The target is large ribosomal subunit protein bL21 from a Candidatus Kuenenbacteria bacterium.

Target sequence: MSKIAVVRTGGKQYVVKEKDTIKAEKLNLNVGDKLDLEVLMLGEEDGSKVEVGQPVLSTKSKAKVVEQGRAKKIRVVHYKNKTRQHKVYGHRQPFTKLEIESLG

Starting nanobody, numbered sequentially along the chain: QVQLVETGGGLVQAGGSLRLSCAASGNIDNLALMGWFRQAPGKQRELVAAIFSDGALLYADSVKGRFTISRDNTKGSVYLQMNSLKPEDTAVYYCAAVVRDPGGRNRIYWGRGTQVTVSS

Modelled complex:
């Protein structure tokens, strides 16, 4: 039975275990930098021993920046007022990849 | 006490869809979280999706983009829309609710589960 956490960064939530990596919204940090992540929940994988914050727990998850990059090009579709046209724009979302060092 | 009742399970072909529902009743004034776990044969139960009392959404990586969790305005019911189902999604799906009891502790309650079977 391994521990899991739900962490929050960039307004998004991620289910993580120690040593997981996540792709988060870009953070202005350097590769190798460490940071704390908010923890919404701690528990076991099977849902036992659950603690849920109000909205966050007092403990923090520790993470390290392992990559700064941009996602692959995505198709952004806009509908125009009077037509069935799809207008597709190229966009590469910047991201920060984080490795979870401790859950909390 | 909290009781949770799941409905919506069944047999579906790969690529198909199902919608699970969970109705909570009893002492639910202080819900912290509602969500879904699943247990496949021979595996331990795992988190699938959850919605926190503040509206934050959570999905396991294996279901992102395919499953959508939602709730009704009363916060007493939660739903799981499951699209693009795969045989590996076959499991018993359990509704779960975390409630803060009068002593301030988190308590988790479980439904009895509903079987989802995805055939190839």
């Amino acid at each position: 039975m391994s521990k899991i956490a739900v962490v929050r960064t960039g307004g998004k939530q991620y289910v993580v275990k120690e040593k997981d990596t996540i792709k988060a919204e870009k953070l202005n940090l350097n590769v190798g930098d460490k940071l704390d992540l908010e923890v919404l929940m701690l528990g076991e994988e099977d849902g036992s021993k659950v603690e849920v914050g109000q909205p966050v727990l007092s403990t923090k998850s520790k993470a390290k920046v392992v990559e700064q990059g941009r996602a692959k090009k995505i198709r952004v579709v806009h509908y125009k007022n009077k037509t069935r046209q799809h207008k597709v724009y190229g966009h590469r979302q910047p991201f920060t990849k984080l490795e979870i060092e401790s859950l909390g | 006490q909290v009781q949770l009742v799941e409905t919506g399970g069944g047999l579906v072909q790969a690529g198909g869809s199902l919608r699970l529902s969970c109705a909570a009743s009893g002492n639910i004034d202080n819900l912290a979280l509602m969500g879904w776990f699943r247990q496949a044969p021979g595996k331990q139960r795992e988190l699938v999706a959850a919605i926190f009392s503040d509206g934050a959404l959570l999905y396991a990586d294996s279901v992102k983009g395919r499953f959508t969790i939602s709730r009704d305005n009363t916060k007493g019911s939660v739903y799981l829309q499951m699209n693009s189902l795969k045989p590996e999604d076959t499991a018993v799906y359990y509704c779960a609710a975390v409630v803060r009891d009068p002593g301030g502790r988190n308590r988790i309650y479980w439904g009895r589960g509903t079987q989802v079977t995805v055939s190839s």

All structures and binding effects here, however plausible, are computed rather than measured.

The first candidate changes the binder's Asp54 to Tyr, replacing a CDR2 residue that forms a salt bridge with the target's Arg8. Once this edit is introduced, the predicted interaction weakens sharply. No reliable pose emerges, and losing the charge pair may be costly in this setting.

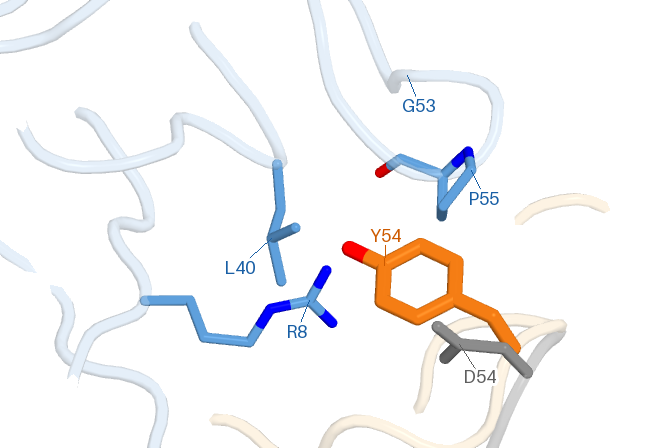
Asp54 to Tyr, overlaid on the earlier pose near Arg8 and Pro55, with the old side chain gray, the new one orange and target residues blue. In every panel, a dashed line is a polar contact in that particular model; the text counts only contacts that most of the models share.

The next candidate combines Ala56 to Thr in CDR2 with Asn106 to Asp in CDR3. Ala56 rests on the target's Gln13, while Asn106 lies against Glu51 and Val52 and hydrogen-bonds to the Val52 backbone. Modeling suggests that the pair loosens binding. The pose is uncertain. Asp106 could be repelled by Glu51, but neither edit is tested alone.

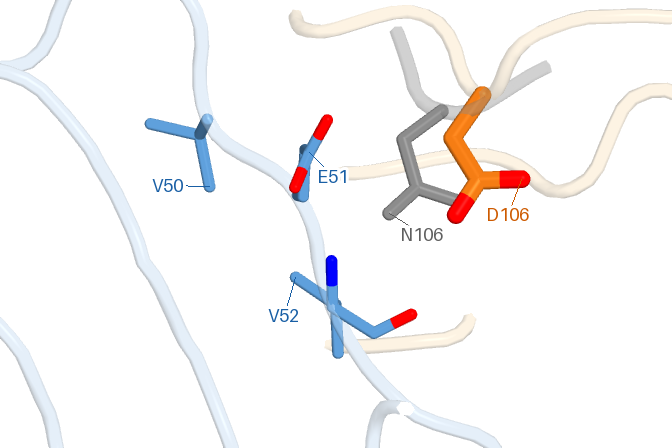
Asn106 to Asp beside the target's Val50, Glu51 and Val52.

Ala56 to Pro edits the same contact with the target's Gln13. Predicted binding deteriorates versus the starting design. There is no dependable pose, though proline's restricted backbone may suit this loop poorly.

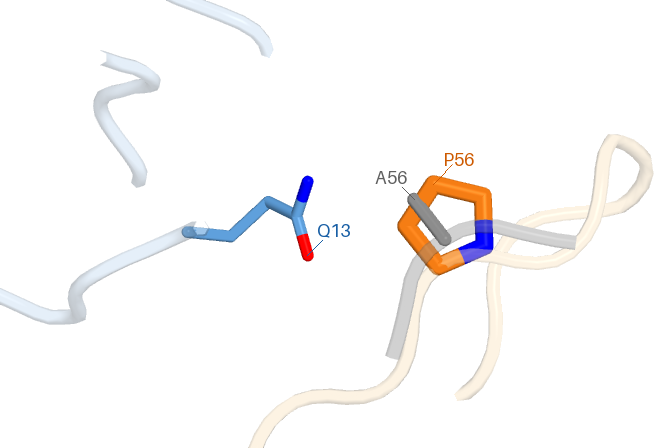
Ala56 to Pro beside the target's Gln13.

Ile108 to Thr alters a CDR3 residue that only grazes the target's Gly47 and Val50. Computed binding goes up, making this the best design so far. Thr108 just brushes Val50, so contacts hardly explain the gain. A smaller, more polar residue may sit more comfortably at this edge.

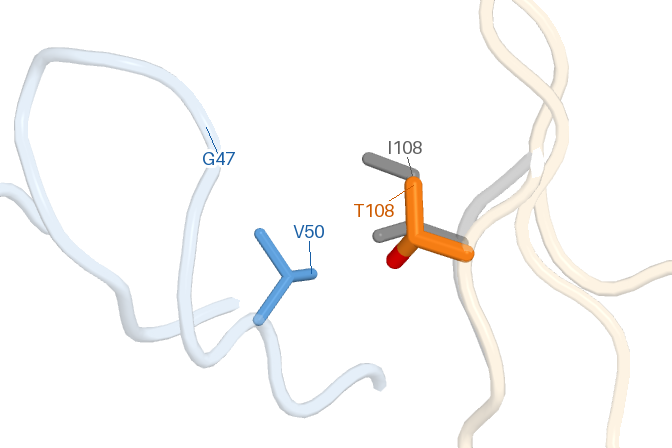
Ile108 to Thr near the target's Gly47 and Val50.

With Thr108 carried forward, a candidate pairs Arg100 to Tyr with Thr108 to Leu. Arg100, in CDR3, hydrogen-bonds to the target backbone at Val52 and Gly53 and leans on Gln54, while Thr108 skims Val50. For this variant, predicted binding deteriorates greatly. With no trustworthy pose, this result alone cannot assign the blame.

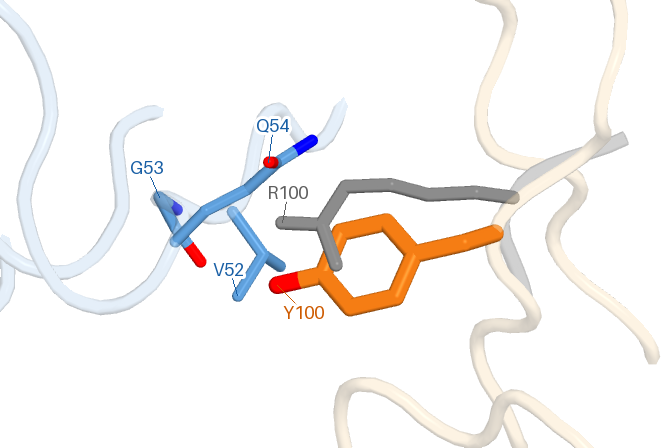
Arg100 to Tyr, overlaid on the earlier pose near the target's Val52, Gly53 and Gln54.

Val98 to Gln comes with Arg100 to Ser, changing CDR3's hydrophobic contact with the target's Val52 and its neighboring backbone hydrogen bonds. Once both are introduced, the modeled interaction becomes much weaker. No convincing pose forms. Glutamine may be too polar against valine, or serine too short to reach the backbone.

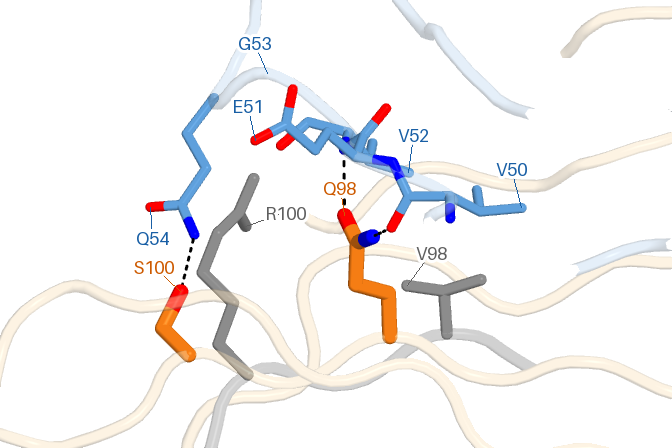
Val98 to Gln and Arg100 to Ser along the target's Val50 to Gln54 stretch.

Now Arg100 to Tyr appears alone, at the position gripping the target's Val52, Gly53 and Gln54. The modeled complex suggests essentially unchanged binding, and Arg100 stays. Tyrosine keeps the Gly53 hydrogen bond and Gln54 packing but loses the Val52 bond, perhaps offset by the binder's Leu33 settling against Val52. The earlier paired loss therefore points to Leu108, alone or in combination.

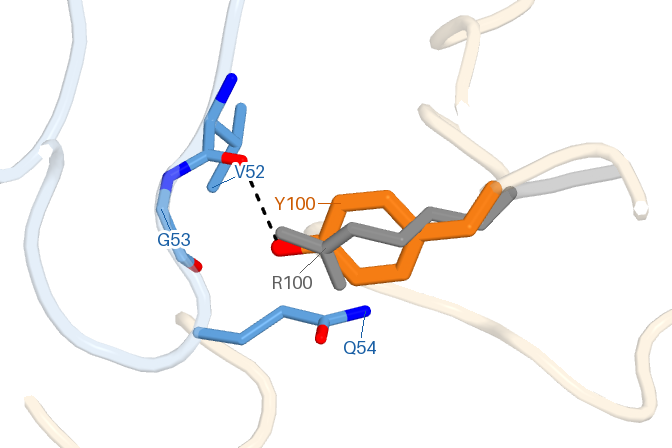
Arg100 to Tyr beside the target's Val52, Gly53 and Gln54.

Leu57 to Ile is paired with Asn106 to Trp. Leu57, in CDR2, hardly reaches the target's Gln13, while Asn106 touches Glu51 and bonds to the Val52 backbone. Predicted binding falls below the best design so far. Ile57 remains peripheral, Trp106 covers Val50, Glu51 and Val52, and the binder's Leu33 meets Val52. However, position 106 loses its hydrogen bond and Arg100 releases Gly53 and Gln54, which may outweigh the added packing.

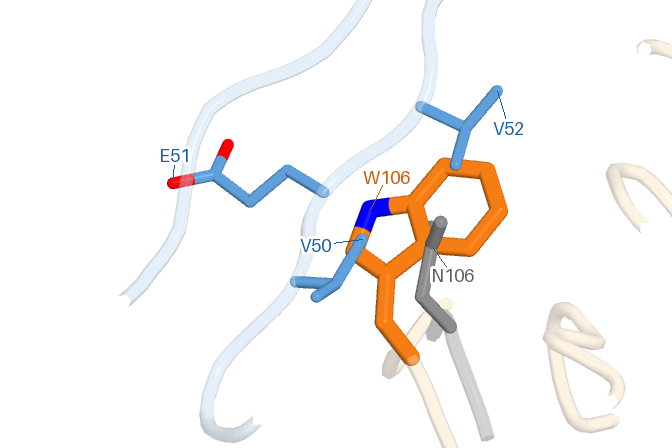
Asn106 to Trp against the target's Val50, Glu51 and Val52.

The next edits are Leu33 to Asp and Phe52 to Tyr. Leu33, in CDR1, brushes the target's Met41, and Phe52, in CDR2, nestles among Val6, Leu40, Met41 and Val52. Computed binding drops steeply. The model finds no reliable pose. Either edit could be responsible, since both bring polar groups to a hydrophobic patch.

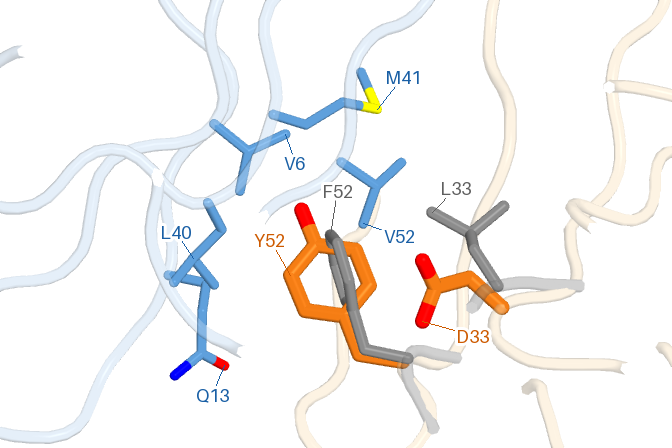
Leu33 to Asp and Phe52 to Tyr, overlaid on the earlier pose near the target's Val6, Leu40, Met41 and Val52.

Ala32 to Gln changes a CDR1 residue resting on the target's Val52. For this variant, binding is expected to deteriorate badly. The pose is unresolved, but a longer, polar side chain plausibly fits poorly where a methyl group sufficed.

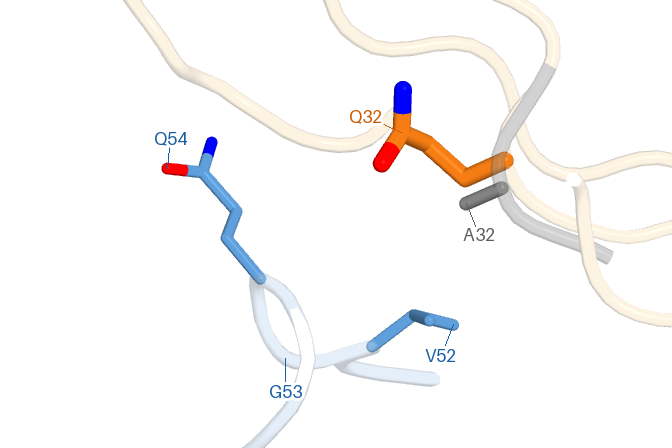
Ala32 to Gln near the target's Val52, Gly53 and Gln54.

Asp54 to Tyr returns alongside Ala56 to Val, at the positions meeting the target's Arg8 and Gln13 respectively. Once these edits are introduced, the predicted interaction strengthens, and both are kept. Tyr54 trades the salt bridge for packing on Pro55, and Val56 stays on Gln13. The binder's Leu33 gains Val52, while its Leu58 leaves Gln13 and Tyr14. Since Tyr54 alone hurt the starting design, its value seems to depend on Val56, Thr108 or both.

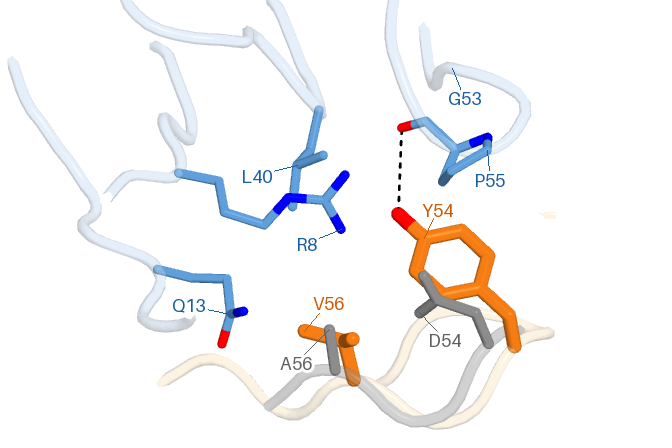
Asp54 to Tyr and Ala56 to Val near the target's Arg8, Gln13 and Pro55.

On this new background, Ala32 to Asn revisits the small contact with the target's Val52. The modeled complex suggests looser binding. Asn32 still touches Val52, but the binder's Arg100 and Asn106 lose their hydrogen bonds to the target backbone. The extra bulk probably disturbs the fit of CDR3.

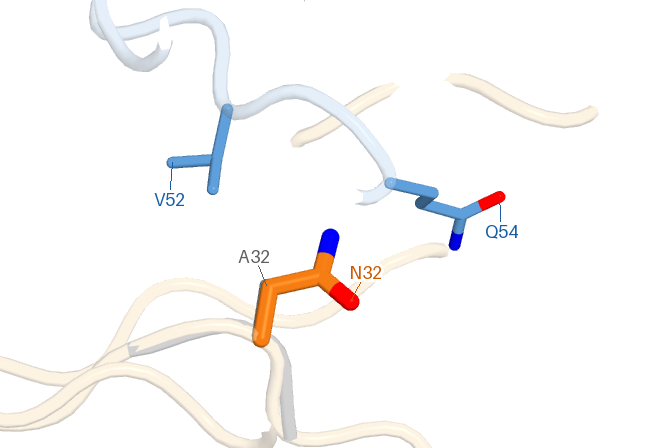
Ala32 to Asn near the target's Val52 and Gln54.

Tyr54 to Leu and Leu58 to Tyr replace CDR2 residues lying on the target's Pro55 and Val6 respectively. Predicted binding falls far below the best design so far. No credible pose remains, so lost ring packing at 54 and crowding at 58 are both possible explanations.

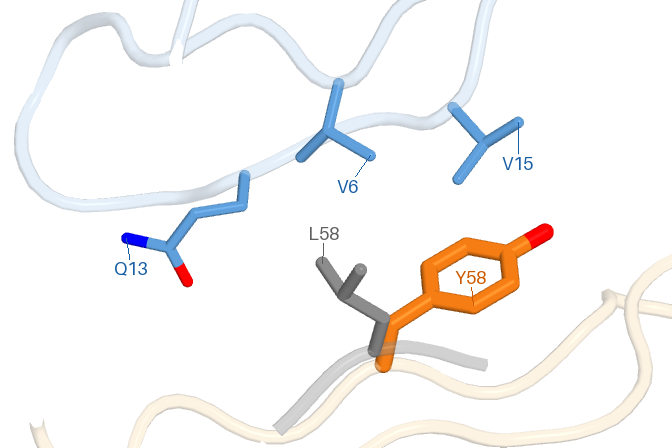
Leu58 to Tyr near the target's Val6, Gln13 and Val15.

Val98 to Ala shortens a side chain nestled against the target's Val50 and Val52. Computed binding goes down sharply. Alanine only grazes Val52, suggesting that valine's branches fill important hydrophobic space.

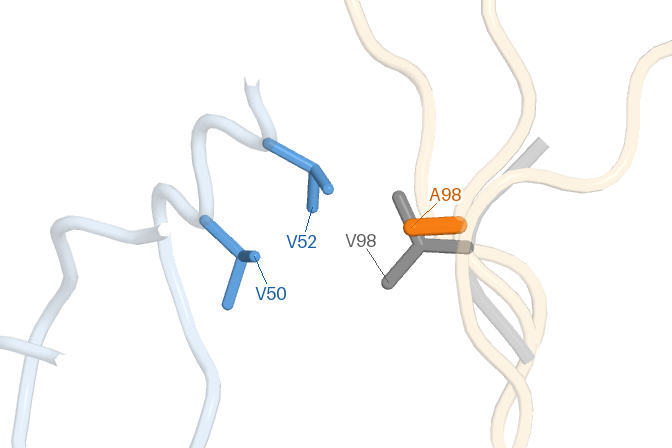
Val98 to Ala beside the target's Val50 and Val52.

Ala32 to Lys is combined with Thr108 to Ile. Ala32 sits on the target's Val52, and Thr108 skirts Gly47 and Val50. For this variant, predicted binding deteriorates severely. There is no dependable pose. Both edits are suspect, as enlarging residue 32 has already hurt and Thr108 previously outperformed Ile.

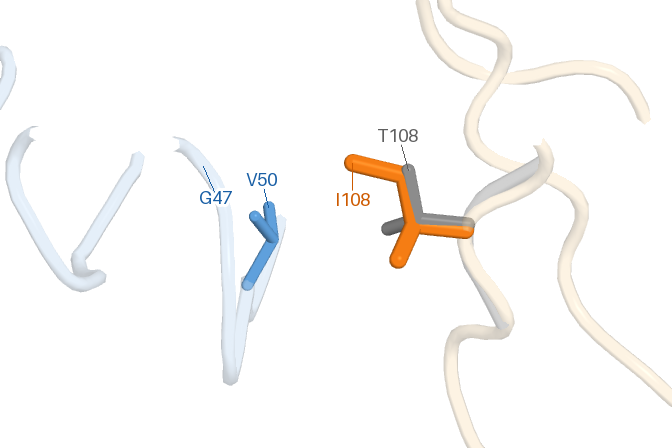
Thr108 to Ile near the target's Gly47 and Val50.

Arg100 to Asn shortens the residue that bonds to the target backbone at Val52 and Gly53 and touches Gln54. Once it is introduced, the modeled interaction weakens. Asn100 retains the packing but not the hydrogen bonds. Given that tyrosine reached Gly53 and held level, reach probably matters more than charge.

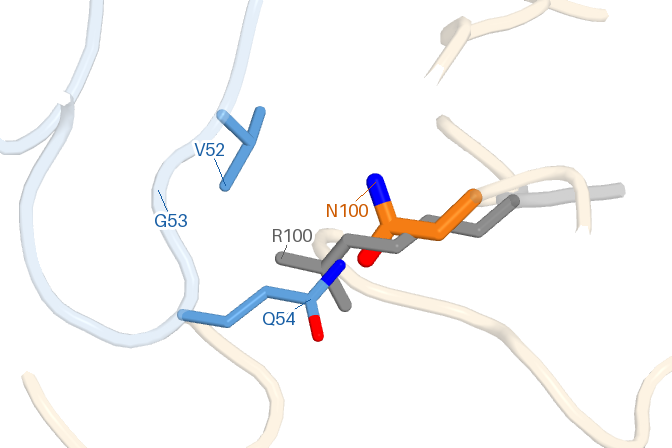
Arg100 to Asn beside the target's Val52, Gly53 and Gln54.

Leu58 to Ala trims a CDR2 side chain resting on the target's Val6. The modeled complex suggests tighter binding, and the edit is kept. Ala58 still reaches Val6, while the binder's Leu33 now packs against Met41 and its framework Leu47 against Ile4. Removing bulk may let the surfaces settle closer.

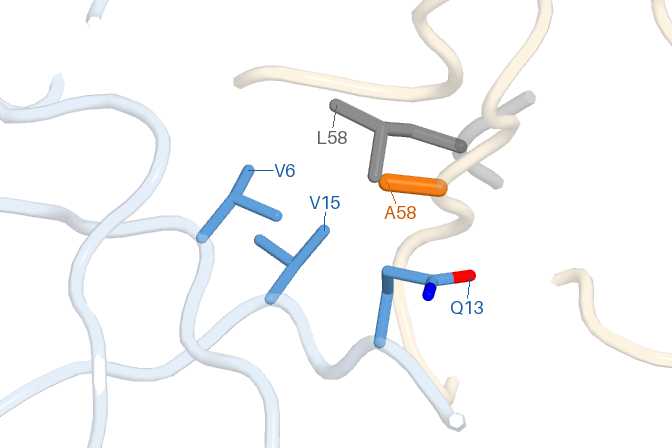
Leu58 to Ala near the target's Val6, Gln13 and Val15.

The best design overall carries Asp54 to Tyr, Ala56 to Val, Leu58 to Ala and Ile108 to Thr. It is predicted to bind far better than the start, with a confidently modeled interface.

Final sequence: QVQLVETGGGLVQAGGSLRLSCAASGNIDNLALMGWFRQAPGKQRELVAAIFSYGVLAYADSVKGRFTISRDNTKGSVYLQMNSLKPEDTAVYYCAAVVRDPGGRNRTYWGRGTQVTVSS

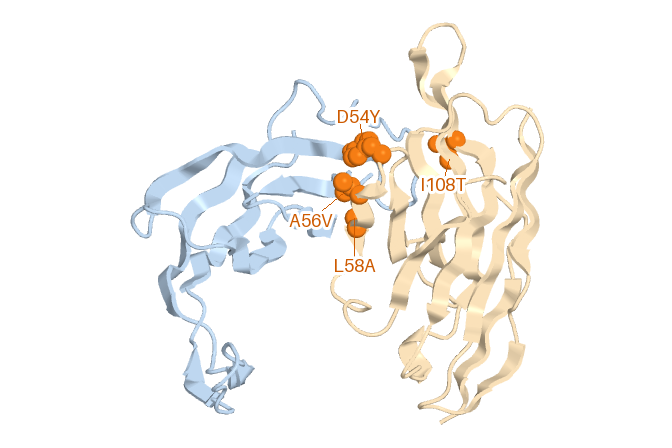
The final complex, with the target pale blue, the binder pale orange and side chains that differ from the start as orange spheres.

For this target, the predictions favor close hydrophobic packing around its Val6, Leu40, Met41, Val50 and Val52. On the binder, that means Phe52 and Leu33, a small Ala32 and a branched Val98. Binder position 100 does best with a long hydrogen-bond donor, Arg or Tyr, that reaches the target backbone at Gly53, with Asn106 alongside on the target's Glu51.

In CDR2, the favored combination is Tyr54 packing on the target's Pro55 and bonding to its backbone, Val56 on Gln13, and a small Ala58 on Val6. The binder's framework contributes too, with Leu47 on the target's Ile4 and Val15, and Phe37, Gln44, Arg45 and Trp110 around its Asp46 and Gly47.

The predictions argue against larger polar residues at binder position 32, proline at 56, shorter side chains at 98 or 100, and large hydrophobic residues in place of Thr108. Polar edits at 33 and 52 also look risky, though they were only tried together.